A helical minibinder against a Thalassobaculum PAS domain

The starting design is a 65-residue minibinder with three helices, set against a PAS domain-containing protein from Thalassobaculum.

Target sequence: MWPKPENEDSNFFRLPSVHIPMPIGKINDYPVLAACLEAWRPTAANGFPQSIDPLDMPPAAIKAISLVEWSDEHGDWVLRLSSTLIDESHGRSMRGTTFSEAFVPEDLAKVHARLNEIMQRGEPDLGQHEFYDTRDRVWSFVRLILPLSSDGVKRDRYCLIYDPETFGRRIGT

Starting binder: MTEEERRAEQARRVEAWAERIRTEEGSTEWADAFLAAYRELVAEGRASLSEILEALIDVYRKVNR

Folding the sequences together gives this model.
């Protein structure tokens, strides 16, 4: 659907992303995200969960789930699994993309700082997120981040879930 | 709980979840593809929650491409 960027050397986004934090209580307005949070919540009572049980999630969530993990090899976060929604918005599979490849340099440091803060707290994060694709189109959605761990201790994974009902393209001017 | 009992419970939950795909998403094709992928994972001894999630995502993409 979307063409590849003309310049593939440094990043796939042209402009910085925007993040507007939301109180977690607002998740009740987003039933798919609320169900995902409830699937995560019991496993978090005993430390960071190593995975979310997909059989506790609604089927509608599957197209919206991305899995991100820290890669020692890359020294960066990597989209180990990219959602169908994100891939369609970029016109290609984003699987395996590092965050250094995915974000413009001026936005990358802010993205890392936010993710580090979320992972240090170890709590779910809810927010309105907007980003620009490779054709300068603005995508907007409500996003849930659920902290995970590869071994129950390291804070090195998380699940990104985009609300399928708010996920949509806005053409910016 | 024995490993056999745990596996049987998981299989029941998988079948129930596949029925949710059929009823909530209206897709017998996705449900059947997921069940096939799950059976392959079980035959290979690889039916952890993480592997099931990855299979669901991959199967969804194939079916709804």
């Amino acid at each position: 659907m979307w063409p590849k960027p003309e310049n593939e050397d440094s990043n796939f986004f042209r402009l910085p992303s925007v993040h507007i934090p939301m109180p977690i209580g607002k998740i009740n307005d987003y039933p798919v995200l609320a169900a995902c949070l409830e699937a995560w919540r019991p496993t978090a009572a005993n430390g960071f969960p190593q995975s979310i049980d997909p059989l506790d999630m609604p089927p509608a969530a599957i197209k919206a789930i991305s899995l991100v993990e820290w890669s020692d090899e890359h020294g960066d976060w990597v989209l180990r699994l990219s959602s169908t929604l994100i891939d369609e918005s970029h016109g290609r599979s984003m699987r395996g993309t590092t965050f250094s490849e995915a974000f413009v340099p001026e936005d990358l440091a802010k993205v890392h700082a936010r993710l580090n803060e979320i992972m240090q707290r170890g709590e779910p994060d809810l927010g309105q997120h907007e980003f620009y694709d490779t054709r300068d189109r603005v995508w907007s959605f409500v996003r849930l981040i659920l902290p995970l761990s590869s071994d129950g201790v390291k804070r090195d994974r998380y699940c990104l879930i985009y609300d399928p009902e708010t996920f949509g393209r806005r053409i910016g001017t | 709980m024995t490993e056999e009992e745990r596996r049987a419970e998981q299989a029941r939950r998988v079948e129930a979840w596949a029925e949710r795909i059929r009823t909530e998403e209206g897709s017998t094709e996705w449900a059947d593809a997921f069940l096939a992928a799950y059976r392959e994972l079980v035959a290979e001894g690889r039916a952890s929650l993480s592997e099931i999630l990855e299979a669901l995502i991959d199967v969804y993409r194939k079916v709804n491409r």

Helix 1 lies along target residues D53 to P59, and helix 2 adds W30 against target P59 and I62. Helix 3 covers target P54 and I65 and pairs acidic side chains with target R80 and R95. Every structure and binding effect described here is a computed prediction, not a measurement.

The first design combines E25→A, where helix 1 rests on target P59, with D58→E, where helix 3 forms a salt bridge to target R95. Under these substitutions, predicted binding is essentially unaffected. A25 has no steady contact, while the longer E58 keeps the bridge, so the touch from position 25 seems dispensable. The starting design is kept.

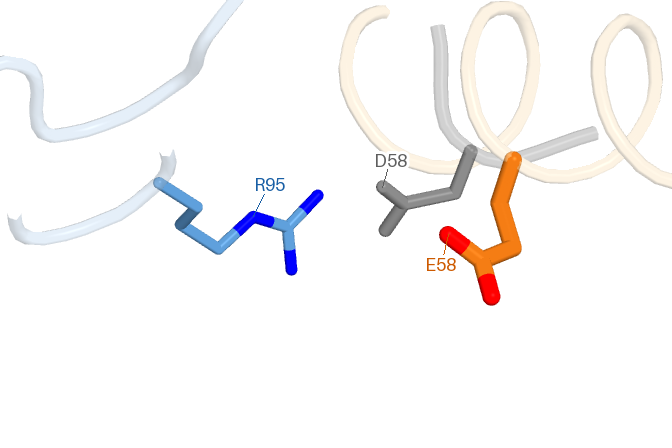
D58→E beside target R95, with the old side chain gray, the new one orange and target residues blue. The close-ups each come from a single predicted structure, whose polar contacts are dashed; the text counts only contacts that most of the models share.

Next come V14→H, E24→Q and E25→L in helix 1, and E54→F in helix 3. V14 packs against target L55, E24 grazes target P59, E25 rests on it, and E54 bridges target R80 and touches L81. Relative to the start, the set greatly weakens the predicted association. No reliable pose emerges. Losing the acid at 54 may contribute, but no substitution can be singled out.

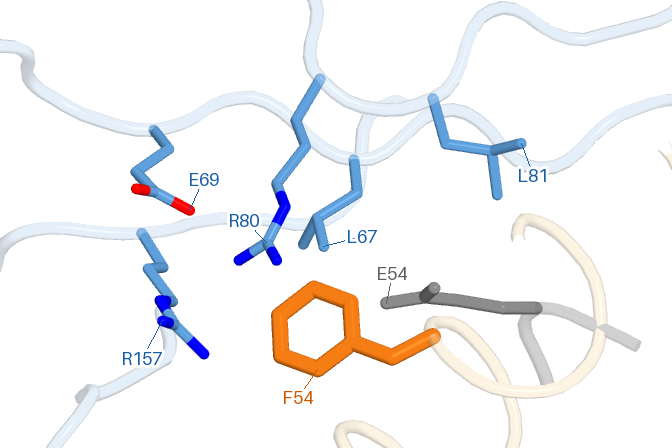
E54→F with target R80, L81 and R157.

D58→Q removes the charge that pairs with target R95. It is worth a look because it hardly moves predicted binding. Q58 makes no lasting contact, but binder E54 now bridges to R95, so one acid apparently covers for the other. The starting design stays.

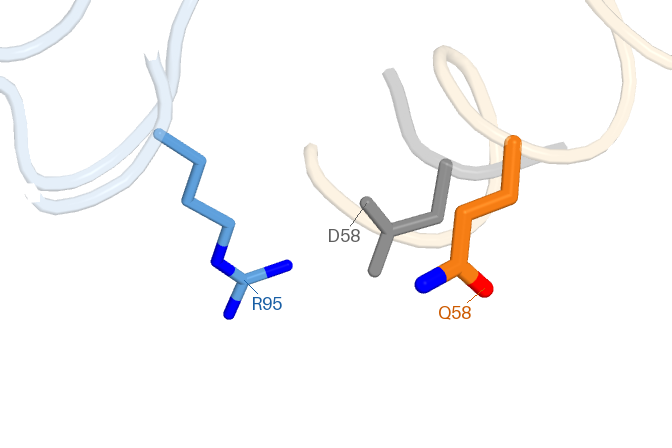
D58→Q near target R95.

E25→R reverses a charge beside target P59, and I57→V shortens a helix 3 side chain packed against target I65. In silico, this variant's affinity falls far below that of the start. Its placement is too uncertain for contacts to explain the drop.

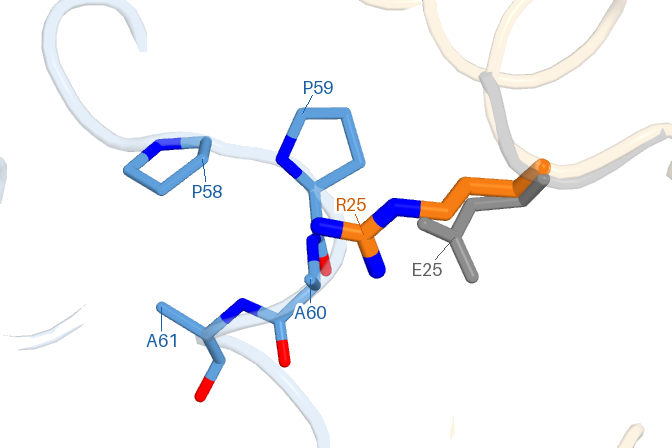
E25→R near target P58, P59 and A60, with the variant laid onto the earlier pose.

Consider R20→S in helix 1 with L49→Y, D58→S and R61→N in helix 3. R20 lies on target P59, L49 on target D53 and P54, and D58 pairs with target R95. R61 bridges target D87 and hydrogen-bonds to the backbone of target S82. Predicted affinity is lowered relative to the start. Y49 gains a backbone hydrogen bond to target S51, and N61 bonds to target S82 and T84, but S20 only brushes P59 and both salt bridges disappear. The gains probably fail to cover the losses.

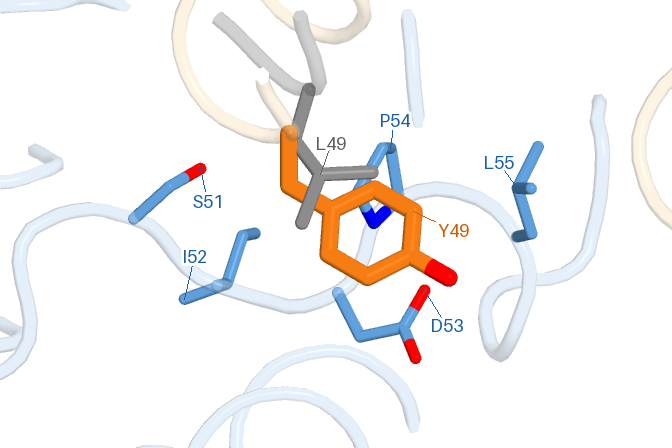
L49→Y with target S51, D53, P54 and L55.

L56→F and I57→M alter helix 3 neighbors that pack against target P54 and I62, and target I65, respectively. Due to this pair, the modelled interaction is reinforced, making this the best design so far. F56 additionally reaches target L55, and M57 settles on target L81. Larger hydrophobic side chains may fill the interface more fully, although binder R61 loses its bridge to target D87.

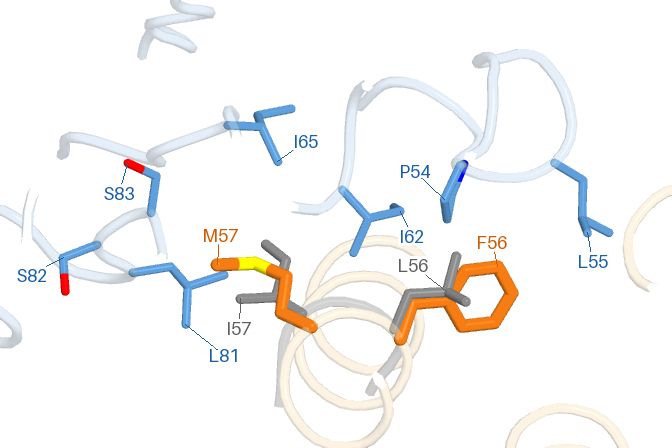
L56→F and I57→M among target P54, L55, I62, I65 and L81.

On that background come R13→S, F34→Y, E54→Y and R61→Y. R13 bridges target D53 and D56 and lies on L55, which F34 grazes from helix 2. E54 now pairs with target R95, and R61 bonds to the backbone of target S82. Under these substitutions, predicted binding is far worse, with no dependable pose. Removing several charged partners at once is a plausible cause.

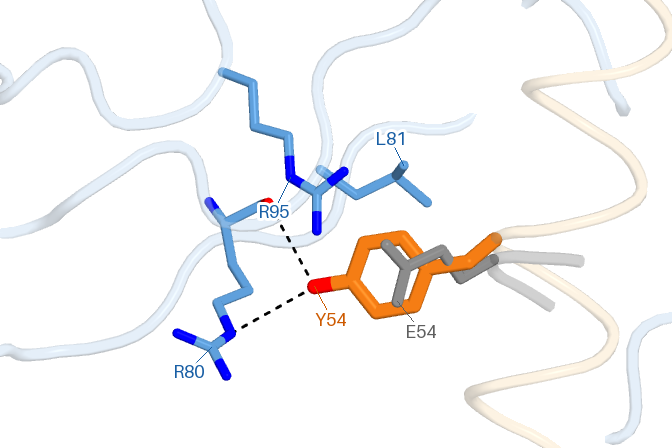
E54→Y with target R80, L81 and R95.

R20→H replaces an arginine that now lies across target P58 and P59. Relative to the best design so far, it sharply weakens the predicted association. H20 reaches only P59, and binder W30 loses target I62. Arginine's long, flexible chain may cover the prolines better than a short ring, though these modest changes hardly explain so large a drop.

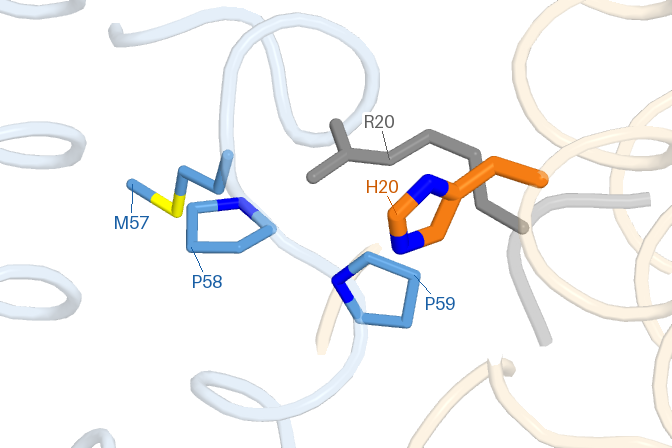
R20→H beside target M57, P58 and P59.

The next design restores two starting residues through F56→L and M57→I, and adds A33→G and S50→D. F56 touches target P54, L55 and I62, and M57 target L81. A33, in helix 2, has no steady contact, while S50, in helix 3, skims target S51 and R157. The set is worth a look because it improves predicted binding, and it is carried forward. D50 hydrogen-bonds to S51 and forms a salt bridge with R157. G33 stays out of contact, L56 gives up L55, and I57 touches the target only lightly. The new charge pair is the likeliest explanation, though it is never tested alone.

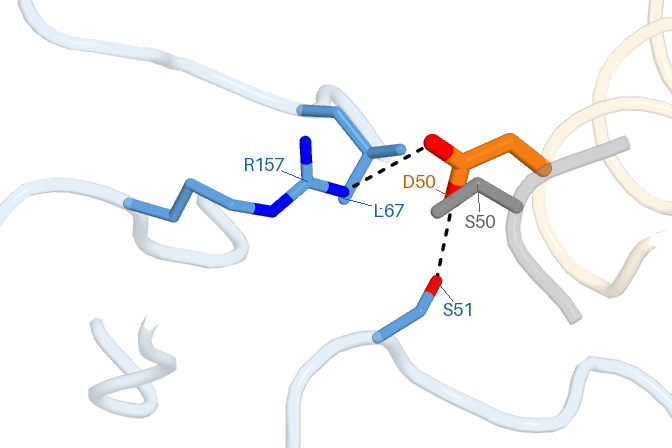
S50→D with target S51, L67 and R157.

R13→L removes the partner of target D53 and D56, while I52→M changes a helix 3 contact with target P54. In silico, affinity declines steeply from the best design so far. The binder shifts, L13 has no steady contact, and binder W17 loses its hydrogen bonds to the target backbone. M52 touches target P54 and L55, and binder R39 takes over D53. This suggests that R13 helps hold helix 1 in register, though M52 could share responsibility.

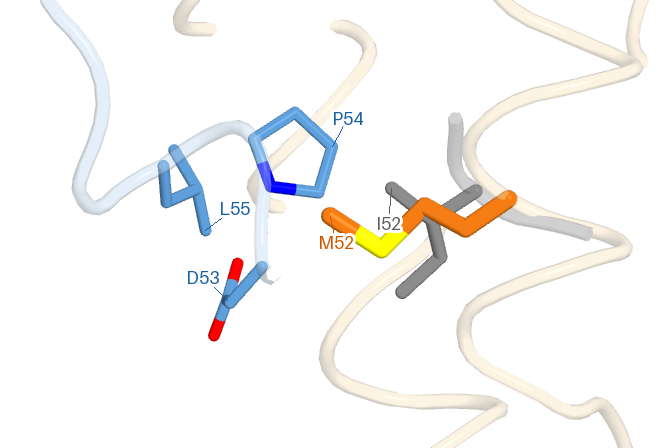
I52→M with target D53, P54 and L55.

Consider W17→Y, in helix 1. The tryptophan packs against target L55, P59 and I62 and hydrogen-bonds to the backbone of L55 and M57. Predicted affinity is raised, and this becomes the best design so far. Y17 keeps the L55 and P59 packing and the M57 bond, while binder V14 and L49 regain target L55 and P54, respectively. The smaller ring, still able to donate a hydrogen bond, may let its neighbors sit closer.

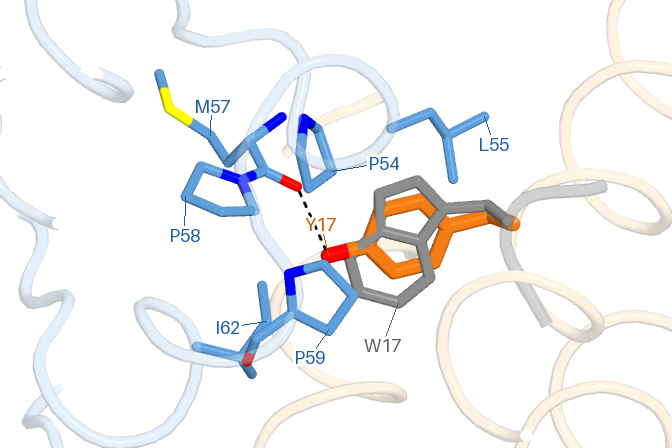
W17→Y among target L55, M57, P59 and I62.

Y17→T, W30→N, L49→K and I57→Y span all three helices. Y17 holds target L55, M57 and P59, W30 covers target P59 and I62, L49 lies on target S51, D53 and P54, and I57 brushes target I65 and its surroundings. Due to these substitutions, the modelled interaction is severely undermined, and no trustworthy pose results. Trading large nonpolar surfaces for polar groups probably costs packing, and Y57 may be too bulky.

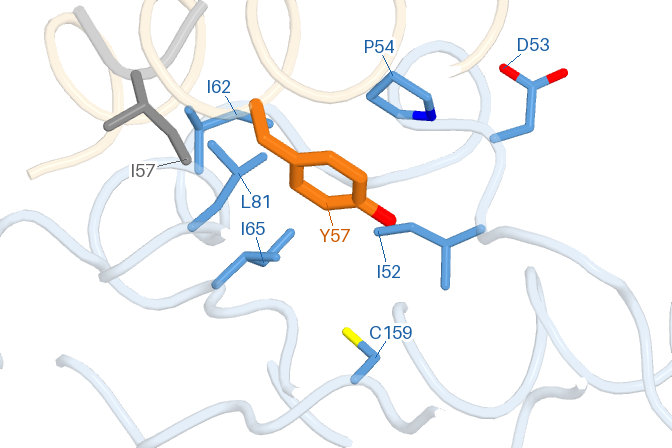
I57→Y near target P54, I62, I65 and L81, with the variant laid onto the earlier pose.

W30→F, L49→R and I57→M revisit three of those same contacts, joined by A47→P in a binder loop with no steady hold on the target. Under this set, predicted binding is about the same, so it is not kept. F30 retains target I62, M57 packs against target L81, and P47 stays clear. R49 preserves the leucine's packing and bridges target D53, but binder D50 loses its bond to target S51. Gains and losses seem to cancel.

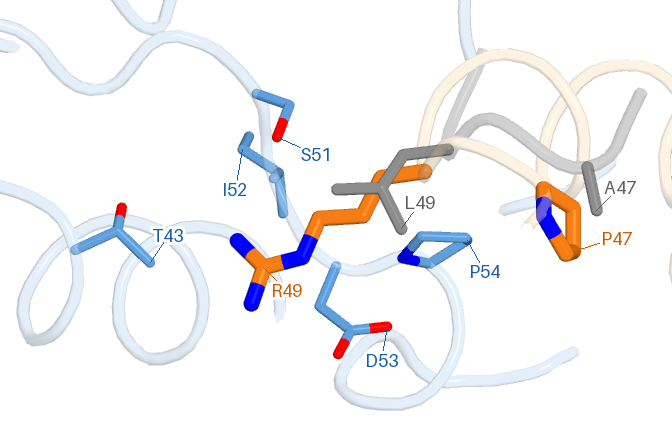
L49→R and A47→P with target S51, D53 and P54.

Y17→E puts an acid in place of the ring that touches target L55 and P59 and bonds to the backbone of M57. Relative to the best design so far, it greatly weakens the predicted association. The pose moves, leaving E17 on target P59 and A60, and binder R6 replaces R13 at target D53 and D56. A carboxylate offers neither a broad face nor a hydrogen-bond donor, which likely explains the slip.

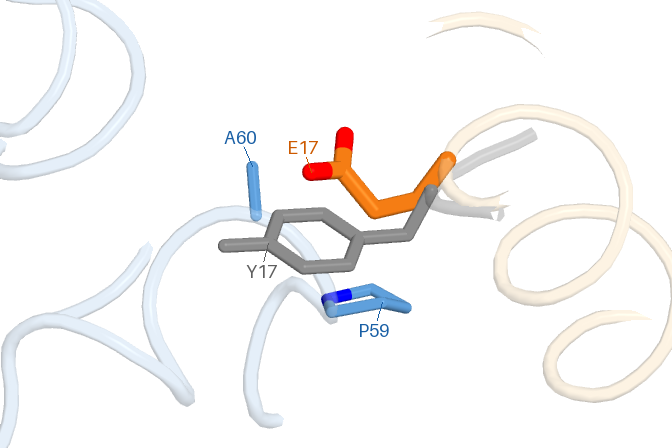
Y17→E near target P59 and A60, with the old binder laid onto the new pose.

R13→Y, E25→R, F34→L and L56→I come together. R13 pairs with target D53 and D56, E25 touches target P59 and A60, F34 target L55, and L56 target P54 and I62. The combination is worth a look because it impairs predicted binding. In a shifted pose, Y13 and L34 lack steady contacts, and I56 keeps only P54. R25 bonds to the backbone of target L55 and M57, while binder Y17 moves to target D53. Losing R13 may again let helix 1 slide.

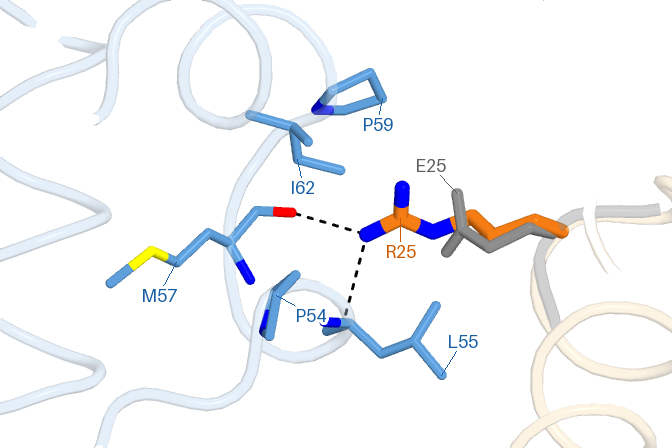
E25→R with target L55, M57 and P59, with the old binder laid onto the new pose.

Another design makes Y17→L, E25→N, E54→W and L56→F. Y17, E25 and L56 hold the contacts just described, and E54 touches target L81 and bridges R95. In silico, affinity drops far below the best design so far. L17 keeps only target L55, N25 scarcely reaches P59, W54 keeps L81 without the bridge, and F56 touches only I62. Since F56 appeared in an earlier improvement, the lost hydrogen bond and salt bridge are likelier causes.

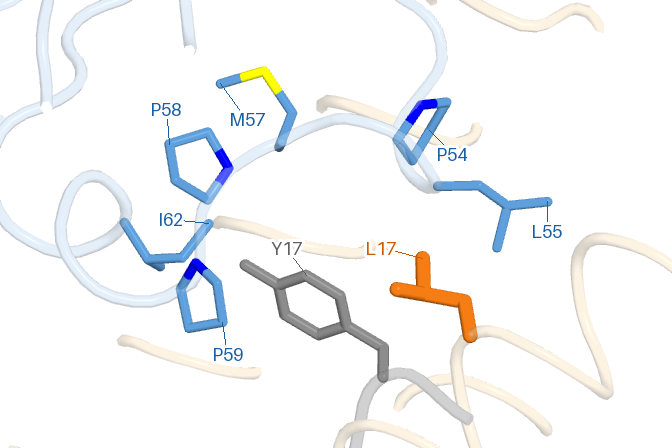
Y17→L among target L55, M57, P59 and I62.

The best design overall differs from the start by W17→Y, A33→G and S50→D. It is predicted to bind far better, with a confidently modelled interface.

Final binder: MTEEERRAEQARRVEAYAERIRTEEGSTEWADGFLAAYRELVAEGRASLDEILEALIDVYRKVNR

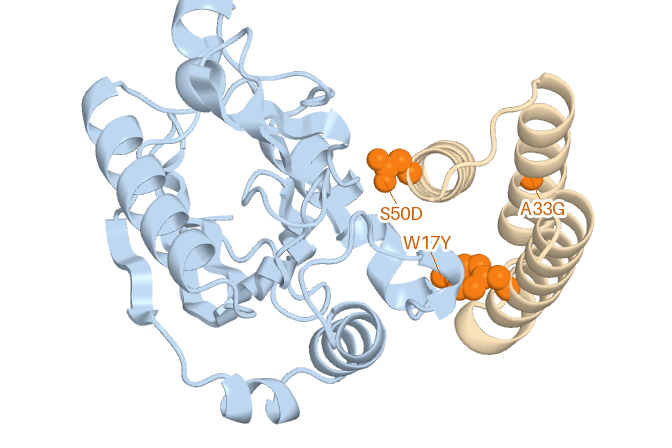
The final complex, with the target pale blue, the binder pale orange and side chains that differ from the start as orange spheres.

The predictions favor a binder that covers target P54, L55, P59 and I62 with nonpolar surface. Binder position 17 does best with tyrosine, an aromatic ring that also bonds to the backbone of target M57, and position 20 prefers arginine to histidine. Hydrophobic side chains at binder 30, 34, 52, 53 and 56 complete the packing, with L53 extending to target I65, L67 and L81.

Around that core, the predictions favor complementary charges: binder R13 for target D53 and D56, D50 for target R157, and E54 for target R95, with R61 reaching target S82 and D87. Much of this evidence comes from combined substitutions. Binder position 58 can lose its charge, and some changes at 25, 30, 49 and 57 are tolerated. Avoid an acid at 17, and be wary of losing its ring, removing R13 or replacing E54 with an aromatic residue, since every design that does so is predicted to bind less well.